# A nanobody against an archaeal phosphoesterase

This site on a phosphoesterase from unclassified archaea asks a binder to handle charge, nonpolar surface and exposed backbone at close quarters. Along one target strand, Val157 and Leu161 lie among the acidic Glu159 and Glu162, with the basic Arg155 and Lys145 in nearby loops.

Target sequence: MLLGIIADTHDNLGAIDAALEIFRDQGVELVIHAGDLISPFAAAKFSDYQGRFKAVFGNNDGERRGLSKVVQGFEGEINDFVEFEVGGRKIAVYHGTLAGVERSLVESGRYSVVVCGHSHTPEVKYVGETQLINPGEACGYLTGKKTLVLLDTLRMVAETLEF

Starting nanobody (VHH): QVQLVESGGGSVQAGGSLRLSCAASGSTISDYYMAWFRQAPGKGREGVAVIGISINYLDAVKGRFTISQDNAKNTLYLQMNSLKPEDTAMYYCAANDLYSGGVIINRDESYDYWGQGTQVTVSS

The predicted pose of the binder on its target:
Amino acid sequence: MLLGIIADTHDNLGAIDAALEIFRDQGVELVIHAGDLISPFAAAKFSDYQGRFKAVFGNNDGERRGLSKVVQGFEGEINDFVEFEVGGRKIAVYHGTLAGVERSLVESGRYSVVVCGHSHTPEVKYVGETQLINPGEACGYLTGKKTLVLLDTLRMVAETLEF
Amino acid sequence: QVQLVESGGGSVQAGGSLRLSCAASGSTISDYYMAWFRQAPGKGREGVAVIGISINYLDAVKGRFTISQDNAKNTLYLQMNSLKPEDTAMYYCAANDLYSGGVIINRDESYDYWGQGTQVTVSS
Repeated sequence: MLLGIIADTHDNLGAIDAALEIFRDQGVELVIHAGDLISPFAAAKFSDYQGRFKAVFGNNDGERRGLSKVVQGFEGEINDFVEFEVGGRKIAVYHGTLAGVERSLVESGRYSVVVCGHSHTPEVKYVGETQLINPGEACGYLTGKKTLVLLDTLRMVAETLEF
Repeated sequence: QVQLVESGGGSVQAGGSLRLSCAASGSTISDYYMAWFRQAPGKGREGVAVIGISINYLDAVKGRFTISQDNAKNTLYLQMNSLKPEDTAMYYCAANDLYSGGVIINRDESYDYWGQGTQVTVSS
């Protein structure tokens, strides 16, 4: 399954549109948003991924009820922590606000993949058998670079793309 | 360690076509992210096309250029159609280990192995 992974969009609606065009062009089947959306307007952009959207709240996601309403309205999932399986691969999603929690998830050995955001710096690495994926920021506001990740869960290969 | 040698560059008029080749030796290209980059005089090196999990193109070349590879010949190709003067540049073949992790696949700093380049010149 091909997953599209994005985080730290920070209400850059144009960046969300550009990322979604890439995800559609590449045949992404499920989108993960690792937090800091921020507004329900940003979340609404993902509605074409009805039932195929997994998200977590970031430290800047203050409109929690509005975000939940919009995401649940297109059968997506949003919570402080999300876990699910794809093709026998167990995936955890956490924004990364608390470094100790992120480290515990990665070092637990329970997951094939841990997806995080928060640092705005893209990172893909293995810790033991767990792949840690941070897609960086989609917004480009802190680093000047807009990035996303494509993950092939069959091969367990992740690639980071600047857009 | 993979070694890369480009060929197929040359001069062509606008609207013409060229096919670039990148012959690889020392390793099998199926174990690598393979890419074409280009650099015009006075400009930075920019990603043109990448084969990874998916195929990605620079917006300016979408629909005109096609990246492909032949694993039996251990060769990467760039078919360049409808060439424009702004396509004039030195074209480089580049590779990075598929499993090295953490790389931005359309950035030149993410590639460890480079060819010497082949010049493409498009006249109006």

Numbering is sequential along each chain, not by an antibody scheme. All structures and binding outcomes here are computed predictions, and none is measured. Each step changes the reference, meaning the best design so far, and is judged against it.

## Step 1: Ile104 to Leu

Ile104, in the binder's CDR3, packs against target Thr160 and Glu162. Owing to the change to Leu, the predicted complex weakens, and the reference stands. The variant has no reliable placement on the target. Leucine keeps the volume but moves the branch outward, so shape probably matters here.

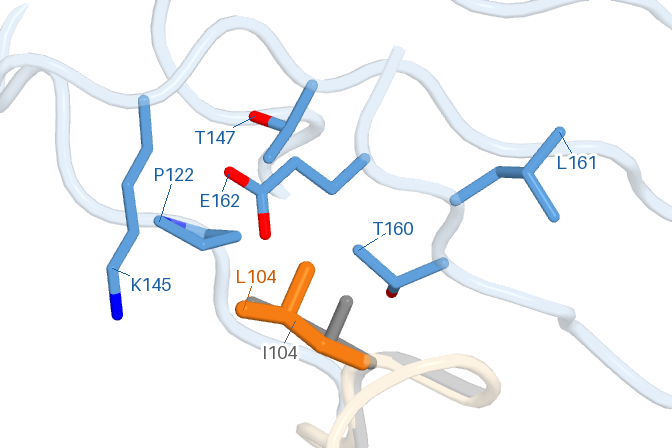
Ile104 to Leu near target Thr160 and Glu162, with the old side chain gray, the new one orange and target residues blue. These views use one predicted model apiece and draw its polar contacts as dashes; some don't hold up in repeat predictions, and the text doesn't count them.

## Step 2: Ser54 to Tyr

Ser54 in CDR2 rests against target Gln26 and hydrogen-bonds to Glu159. Tyr, when placed in the reference, shifts predicted binding unfavorably and is dropped. No dependable pose emerges. Tyrosine also carries a hydroxyl, but probably holds it too far out to replace serine's.

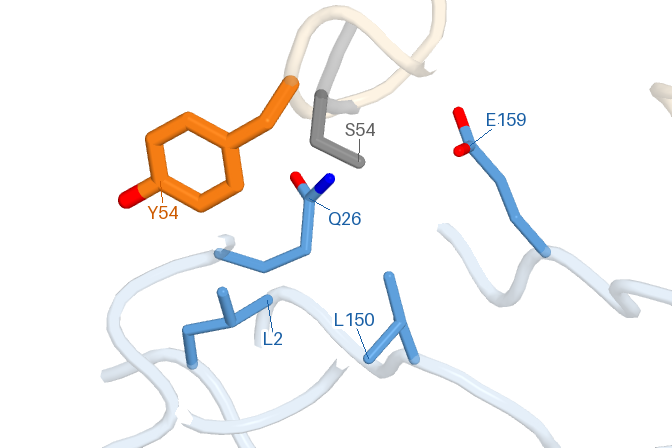
Ser54 to Tyr, with target Leu2, Gln26, Leu150 and Glu159.

## Step 3: Gly102 to Trp

Gly102 in CDR3 makes a backbone-to-backbone hydrogen bond with target Val124. Trp at this position is expected to lower affinity, so glycine stays. The variant's docking is uncertain. The broad indole may fit poorly here, at least with the loop as it stands.

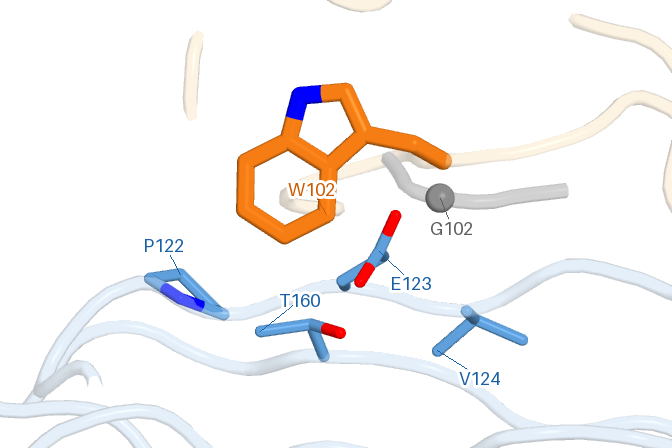
Gly102 to Trp, with target Pro122, Glu123, Val124 and Thr160.

## Step 4: Asn106 to Tyr

Asn106 in CDR3 lies against target Leu161 and hydrogen-bonds to the backbone of Glu162. Once Tyr is in the sequence, predicted affinity is lower, and the change is discarded. Its contacts cannot be assigned with confidence, but a long ring is unlikely to reproduce the short amide's reach to the backbone.

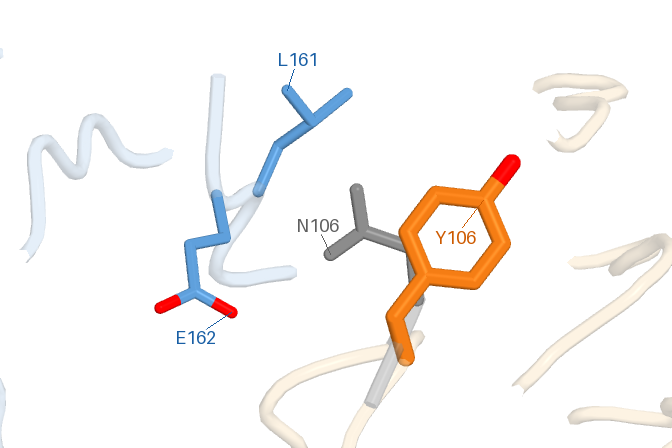
Asn106 to Tyr beside target Leu161 and Glu162.

## Step 5: Ile104 to Met

The binder's Ile104, lying on target Thr160 and Glu162, now becomes methionine. This is a predicted loss for binding, and isoleucine remains. Again the pose is unresolved. Both leucine and methionine lack isoleucine's beta branch, which may help hold this stretch extended along the target strand.

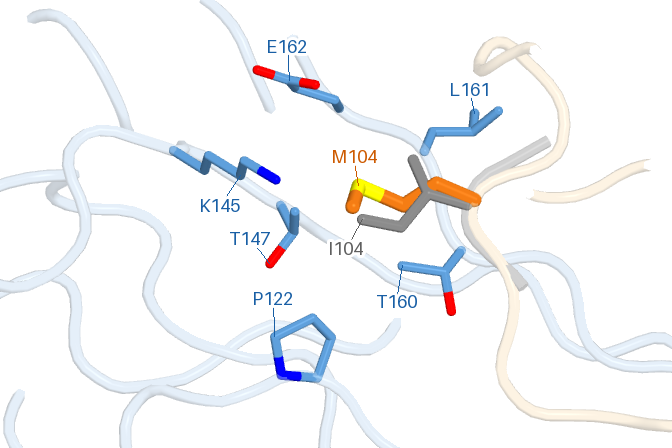
Ile104 to Met, with target residues including Thr160, Leu161 and Glu162.

## Step 6: Arg107 to Ser

Arg107 in CDR3 forms a salt bridge with target Glu162 but sits close to the like-charged Lys145. The predicted binding verdict for Ser is about steady, and the reference keeps arginine.

Ser107 makes no lasting contact. Binder Glu109 now pairs with target Lys145 and binder Ile104 reaches Leu161, while binder Ile53 leaves Ala158. Relieved repulsion and the new salt bridge plausibly offset the lost one.

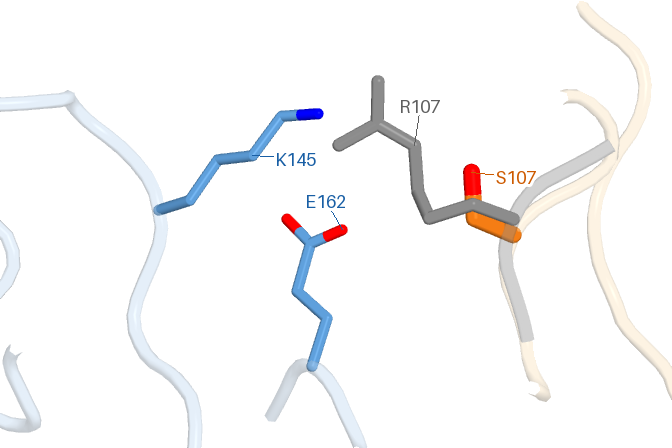
Arg107 to Ser, with target Lys145 and Glu162.

## Step 7: Asn56 to Lys, Asn106 to Lys and Arg107 to Ala

Binder Asn56 (CDR2) and Asn106 both touch target Leu161, while Asn106 and Arg107 engage Glu162. Owing to these changes, the modelled complex weakens sharply, and none is kept. No trustworthy pose remains. Crowding lysines around a leucine may be costly, but the blame cannot be divided.

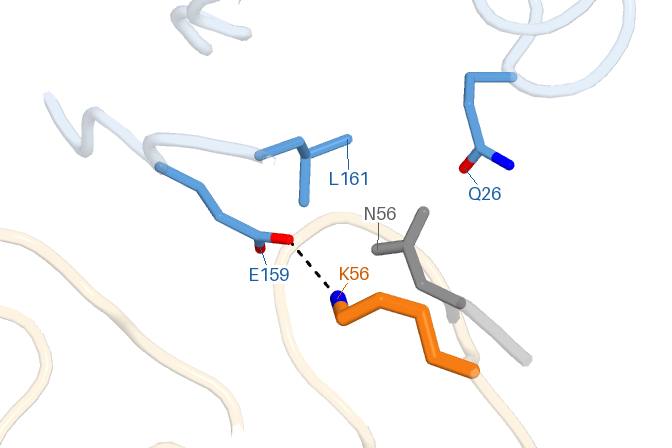
Asn56 to Lys, with target Gln26, Glu159 and Leu161.

## Step 8: Ile53 to Arg, Gly101 to Phe and Gly102 to Ile

Ile53 in CDR2 packs against target Asp152, Val157, Ala158 and Glu159, and its backbone hydrogen-bonds to Glu159. In CDR3, Gly101 grazes target Val124 and Gly102 bonds to its backbone. The changes, when placed in the reference, shift predicted binding very unfavorably and are dropped. The variant cannot be placed reliably. Burying arginine or stiffening the glycine pair could each be responsible.

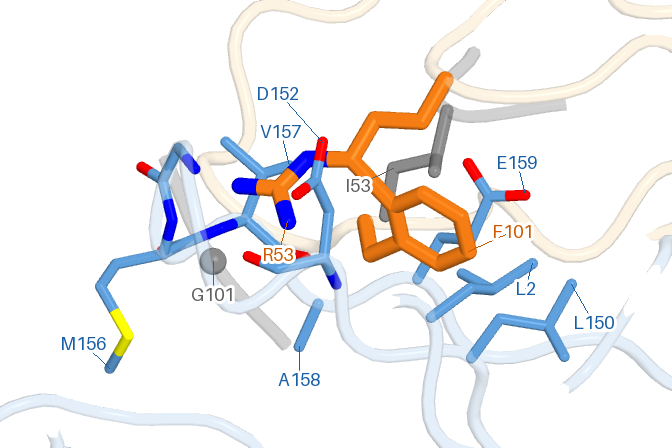
Ile53 to Arg and Gly101 to Phe, laid onto the earlier design's pose near target Asp152, Val157, Ala158 and Glu159.

## Step 9: Ile105 to Leu

Ile105 in CDR3 packs on target Glu159 and Leu161 and pairs backbones with Thr160. Leu here is expected to lower affinity greatly, so the reference stands. With no settled pose, the cause is a guess, but beta branching may support both the strand pairing and a close fit.

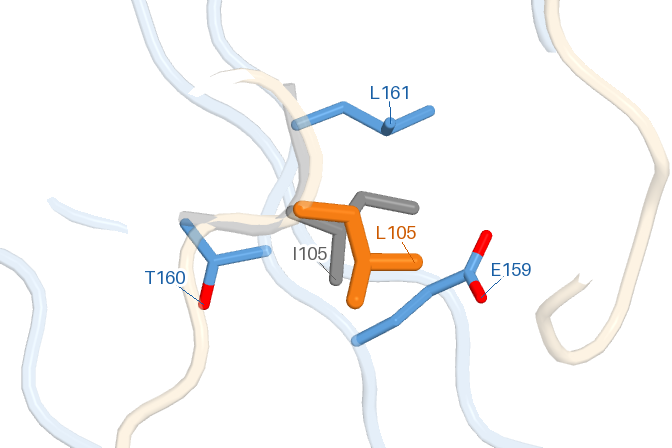
Ile105 to Leu, with target Glu159, Thr160 and Leu161.

## Step 10: Ile53 to Asp

Binder Ile53, nestled against target Asp152 and Val157 through Glu159, now changes alone. Once Asp is in the sequence, predicted affinity is far lower, and it is discarded. No convincing complex forms. Aspartate would remove nonpolar bulk and approach acidic neighbors. Since the arginine-containing variant also fares badly, this spot probably prefers hydrocarbon to either charge.

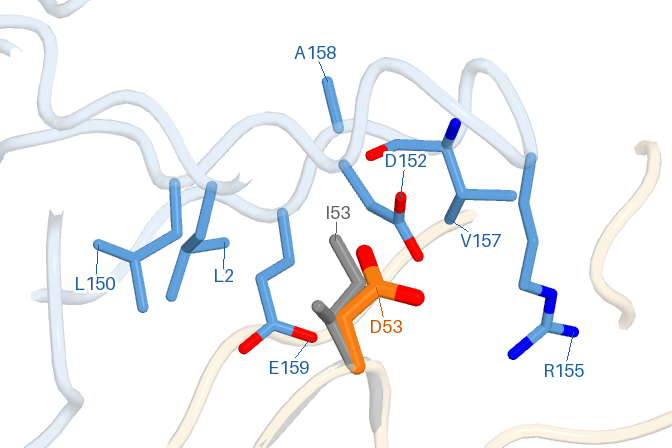
Ile53 to Asp, laid onto the earlier design's pose near target Asp152, Val157, Ala158 and Glu159.

## Step 11: Val103 to Ile

Val103 in CDR3 only brushes target Thr160. Ile is a predicted gain for binding, and this variant becomes the reference. Ile103 makes a backbone-to-backbone hydrogen bond with Thr160. Because the new contact comes from the main chain, the larger, still beta-branched side chain probably helps by positioning the loop.

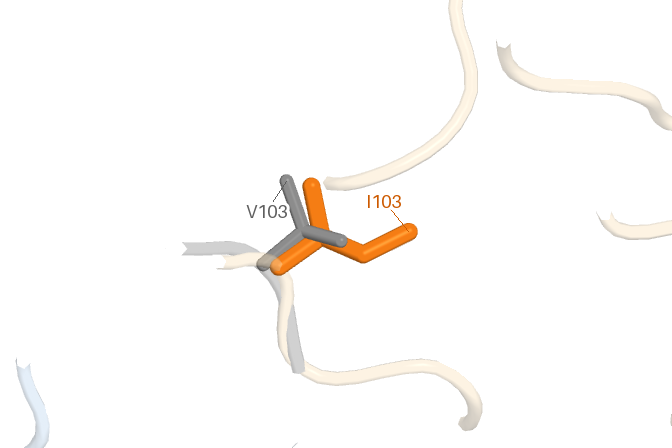
Val103 to Ile, with no target residue close enough to be drawn.

## Step 12: Gly52 to Lys

Gly52 in CDR2 makes only glancing contact with target Glu159. The predicted verdict for Lys is much worsened binding, and glycine stays. The pose becomes indeterminate. Despite the nearby acid, there may be no room for a long side chain, or the loop may need glycine's flexibility.

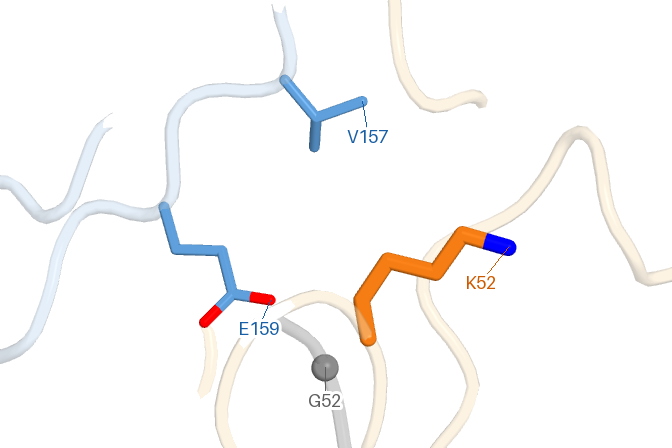
Gly52 to Lys, with target Val157 and Glu159.

## Step 13: Tyr33 to Phe

Tyr33 in CDR1 hydrogen-bonds to the backbone of target Ala158 and packs on Glu159. Owing to the change to Phe, the predicted complex strengthens, giving a new reference.

The ring loses that bond but rests on both Val157 and Glu159. Binder Ile53 reaches target Leu151, and binder Ile103 gains further backbone bonding to Thr160. Removing the hydroxyl seems to allow closer seating, worth more than the bond it made.

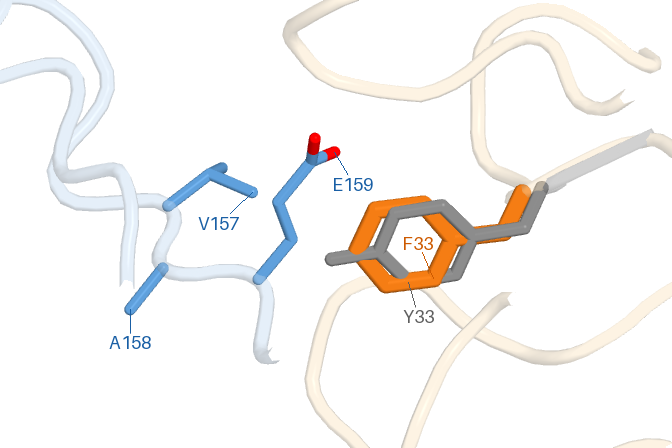
Tyr33 to Phe, with target Val157, Ala158 and Glu159.

## Step 14: Ile55 to Gln, Gly101 to Lys and Ile103 to Leu

Binder Ile55 (CDR2) and Ile103 hydrogen-bond through their backbones to target Gln26 and Thr160 respectively, while Gly101 skims Val124. These changes, when placed in the reference, shift predicted binding unfavorably and are not kept.

Gln55 retains its bond, Lys101 still barely meets Val124, and binder Ile104 picks up target Thr147. Leu103, however, merely brushes Thr160. That lost bond is a plausible cause, though this change is not isolated.

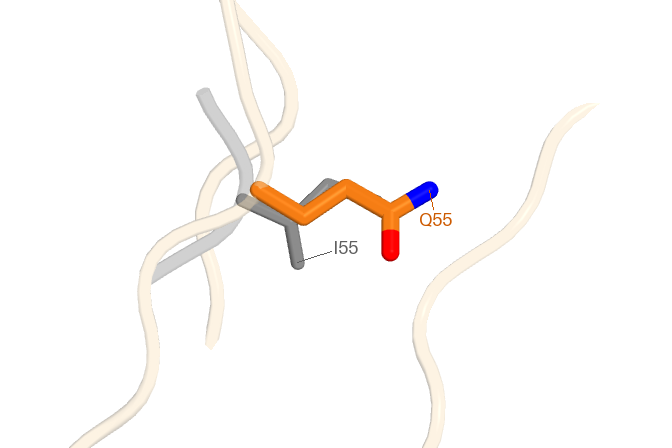
Ile55 to Gln, with no target residue near enough to be drawn.

## Step 15: Gly102 to Phe

Binder Gly102 still pairs backbones with target Val124. Phe here is expected to raise affinity greatly, and it enters the reference.

The hydrogen bond gives way to packing across target Pro122, Glu123, Val124 and Thr160. Binder Ile103 gains Glu159, while Ile53 loses Leu151 and Ile104 loses Glu162. The ring probably covers surface that glycine leaves bare. Tryptophan may have been too large, but it was tried before Ile103 and Phe33 were present, so context could also explain the difference.

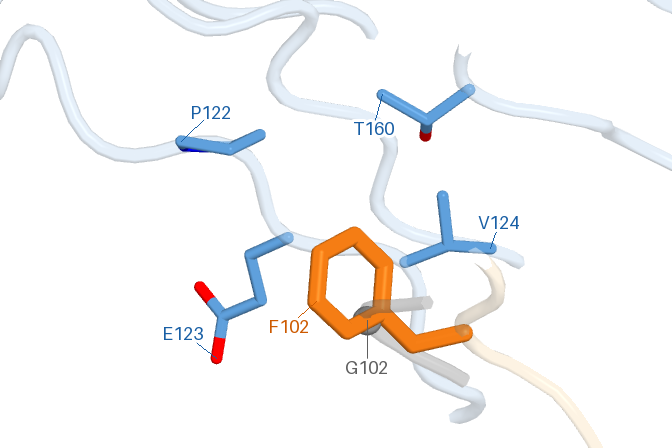
Gly102 to Phe, with target Pro122, Glu123, Val124 and Thr160.

## Step 16: Tyr57 to Ile, Asn96 to Gln and Asp108 to Glu

Binder Tyr57 (CDR2), Asn96 and Asp108 (both CDR3) have no persistent contact with the target. Once these changes are in the sequence, predicted affinity is higher, and all are carried forward. The new residues also stay clear of the target, and binder Ser54 loses a backbone hydrogen bond to Glu159. The contacts do not explain the gain, and no single change can be credited.

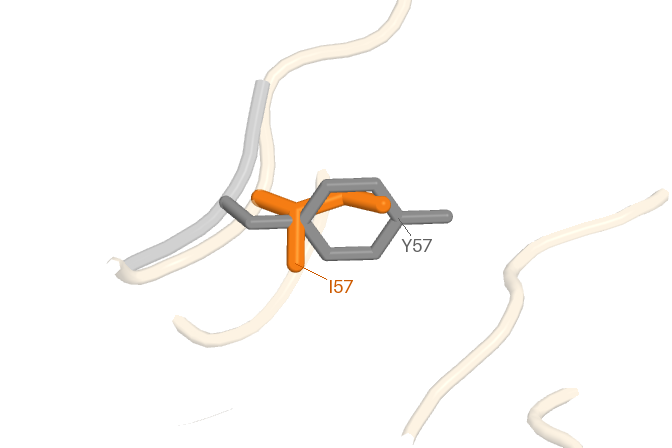
Tyr57 to Ile, with no target residue close enough to be drawn.

## Step 17: Leu98 to Glu

Leu98 in CDR3 packs against target Val157. Glu is a large predicted loss for binding, so leucine stays.

Glu98 still touches Val157 and forms a salt bridge with target Arg155. Binder Tyr99 bonds to the Arg155 backbone and Ile53 meets Leu150, while Ile103 loses Glu159. The new polar contacts probably fail to repay the cost of desolvating a carboxylate beside a valine.

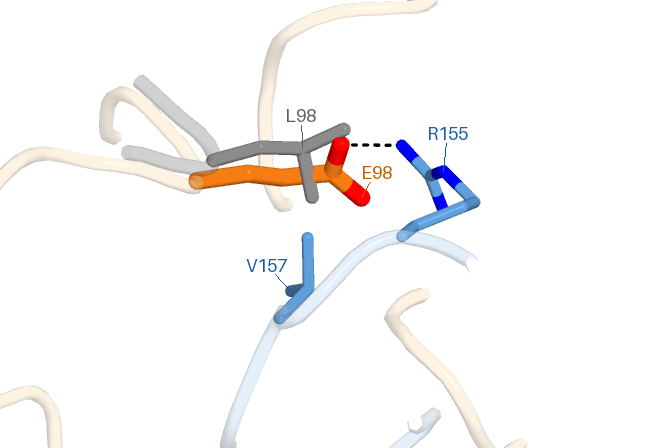
Leu98 to Glu, with target Arg155 and Val157.

## The final design and what the target wants

The best design is the reference from step 16, combining Phe33, Ile57, Gln96, Phe102, Ile103 and Glu108. It is predicted to bind far better than the start, with a confidently modelled interface.

Final nanobody: QVQLVESGGGSVQAGGSLRLSCAASGSTISDYFMAWFRQAPGKGREGVAVIGISINILDAVKGRFTISQDNAKNTLYLQMNSLKPEDTAMYYCAAQDLYSGFIIINREESYDYWGQGTQVTVSS

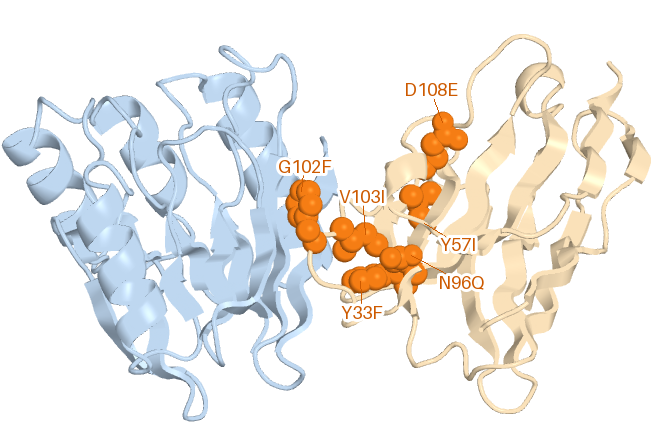
The final complex, with the target pale blue, the binder pale orange and side chains that differ from the start as orange spheres.

The predictions favor a binder that pairs its CDR3 backbone with target Thr160, with isoleucine at binder positions 103, 104 and 105. They favor nonpolar cover around target Val157 from Phe33, Ile53 and Leu98, joined by the untested Tyr99, and a phenyl ring at binder position 102 over target Pro122 to Val124.

Compact residues suit the close approaches: binder Gly52 and Ser54 by target Glu159, and binder Asn106 by the Glu162 backbone. Arg107 appears negotiable, since serine does about as well.

The predictions argue against swapping those CDR3 isoleucines for leucine, adding bulk at binder positions 52, 54 or 106, and placing charge at 53 or 98, even where a salt bridge is available.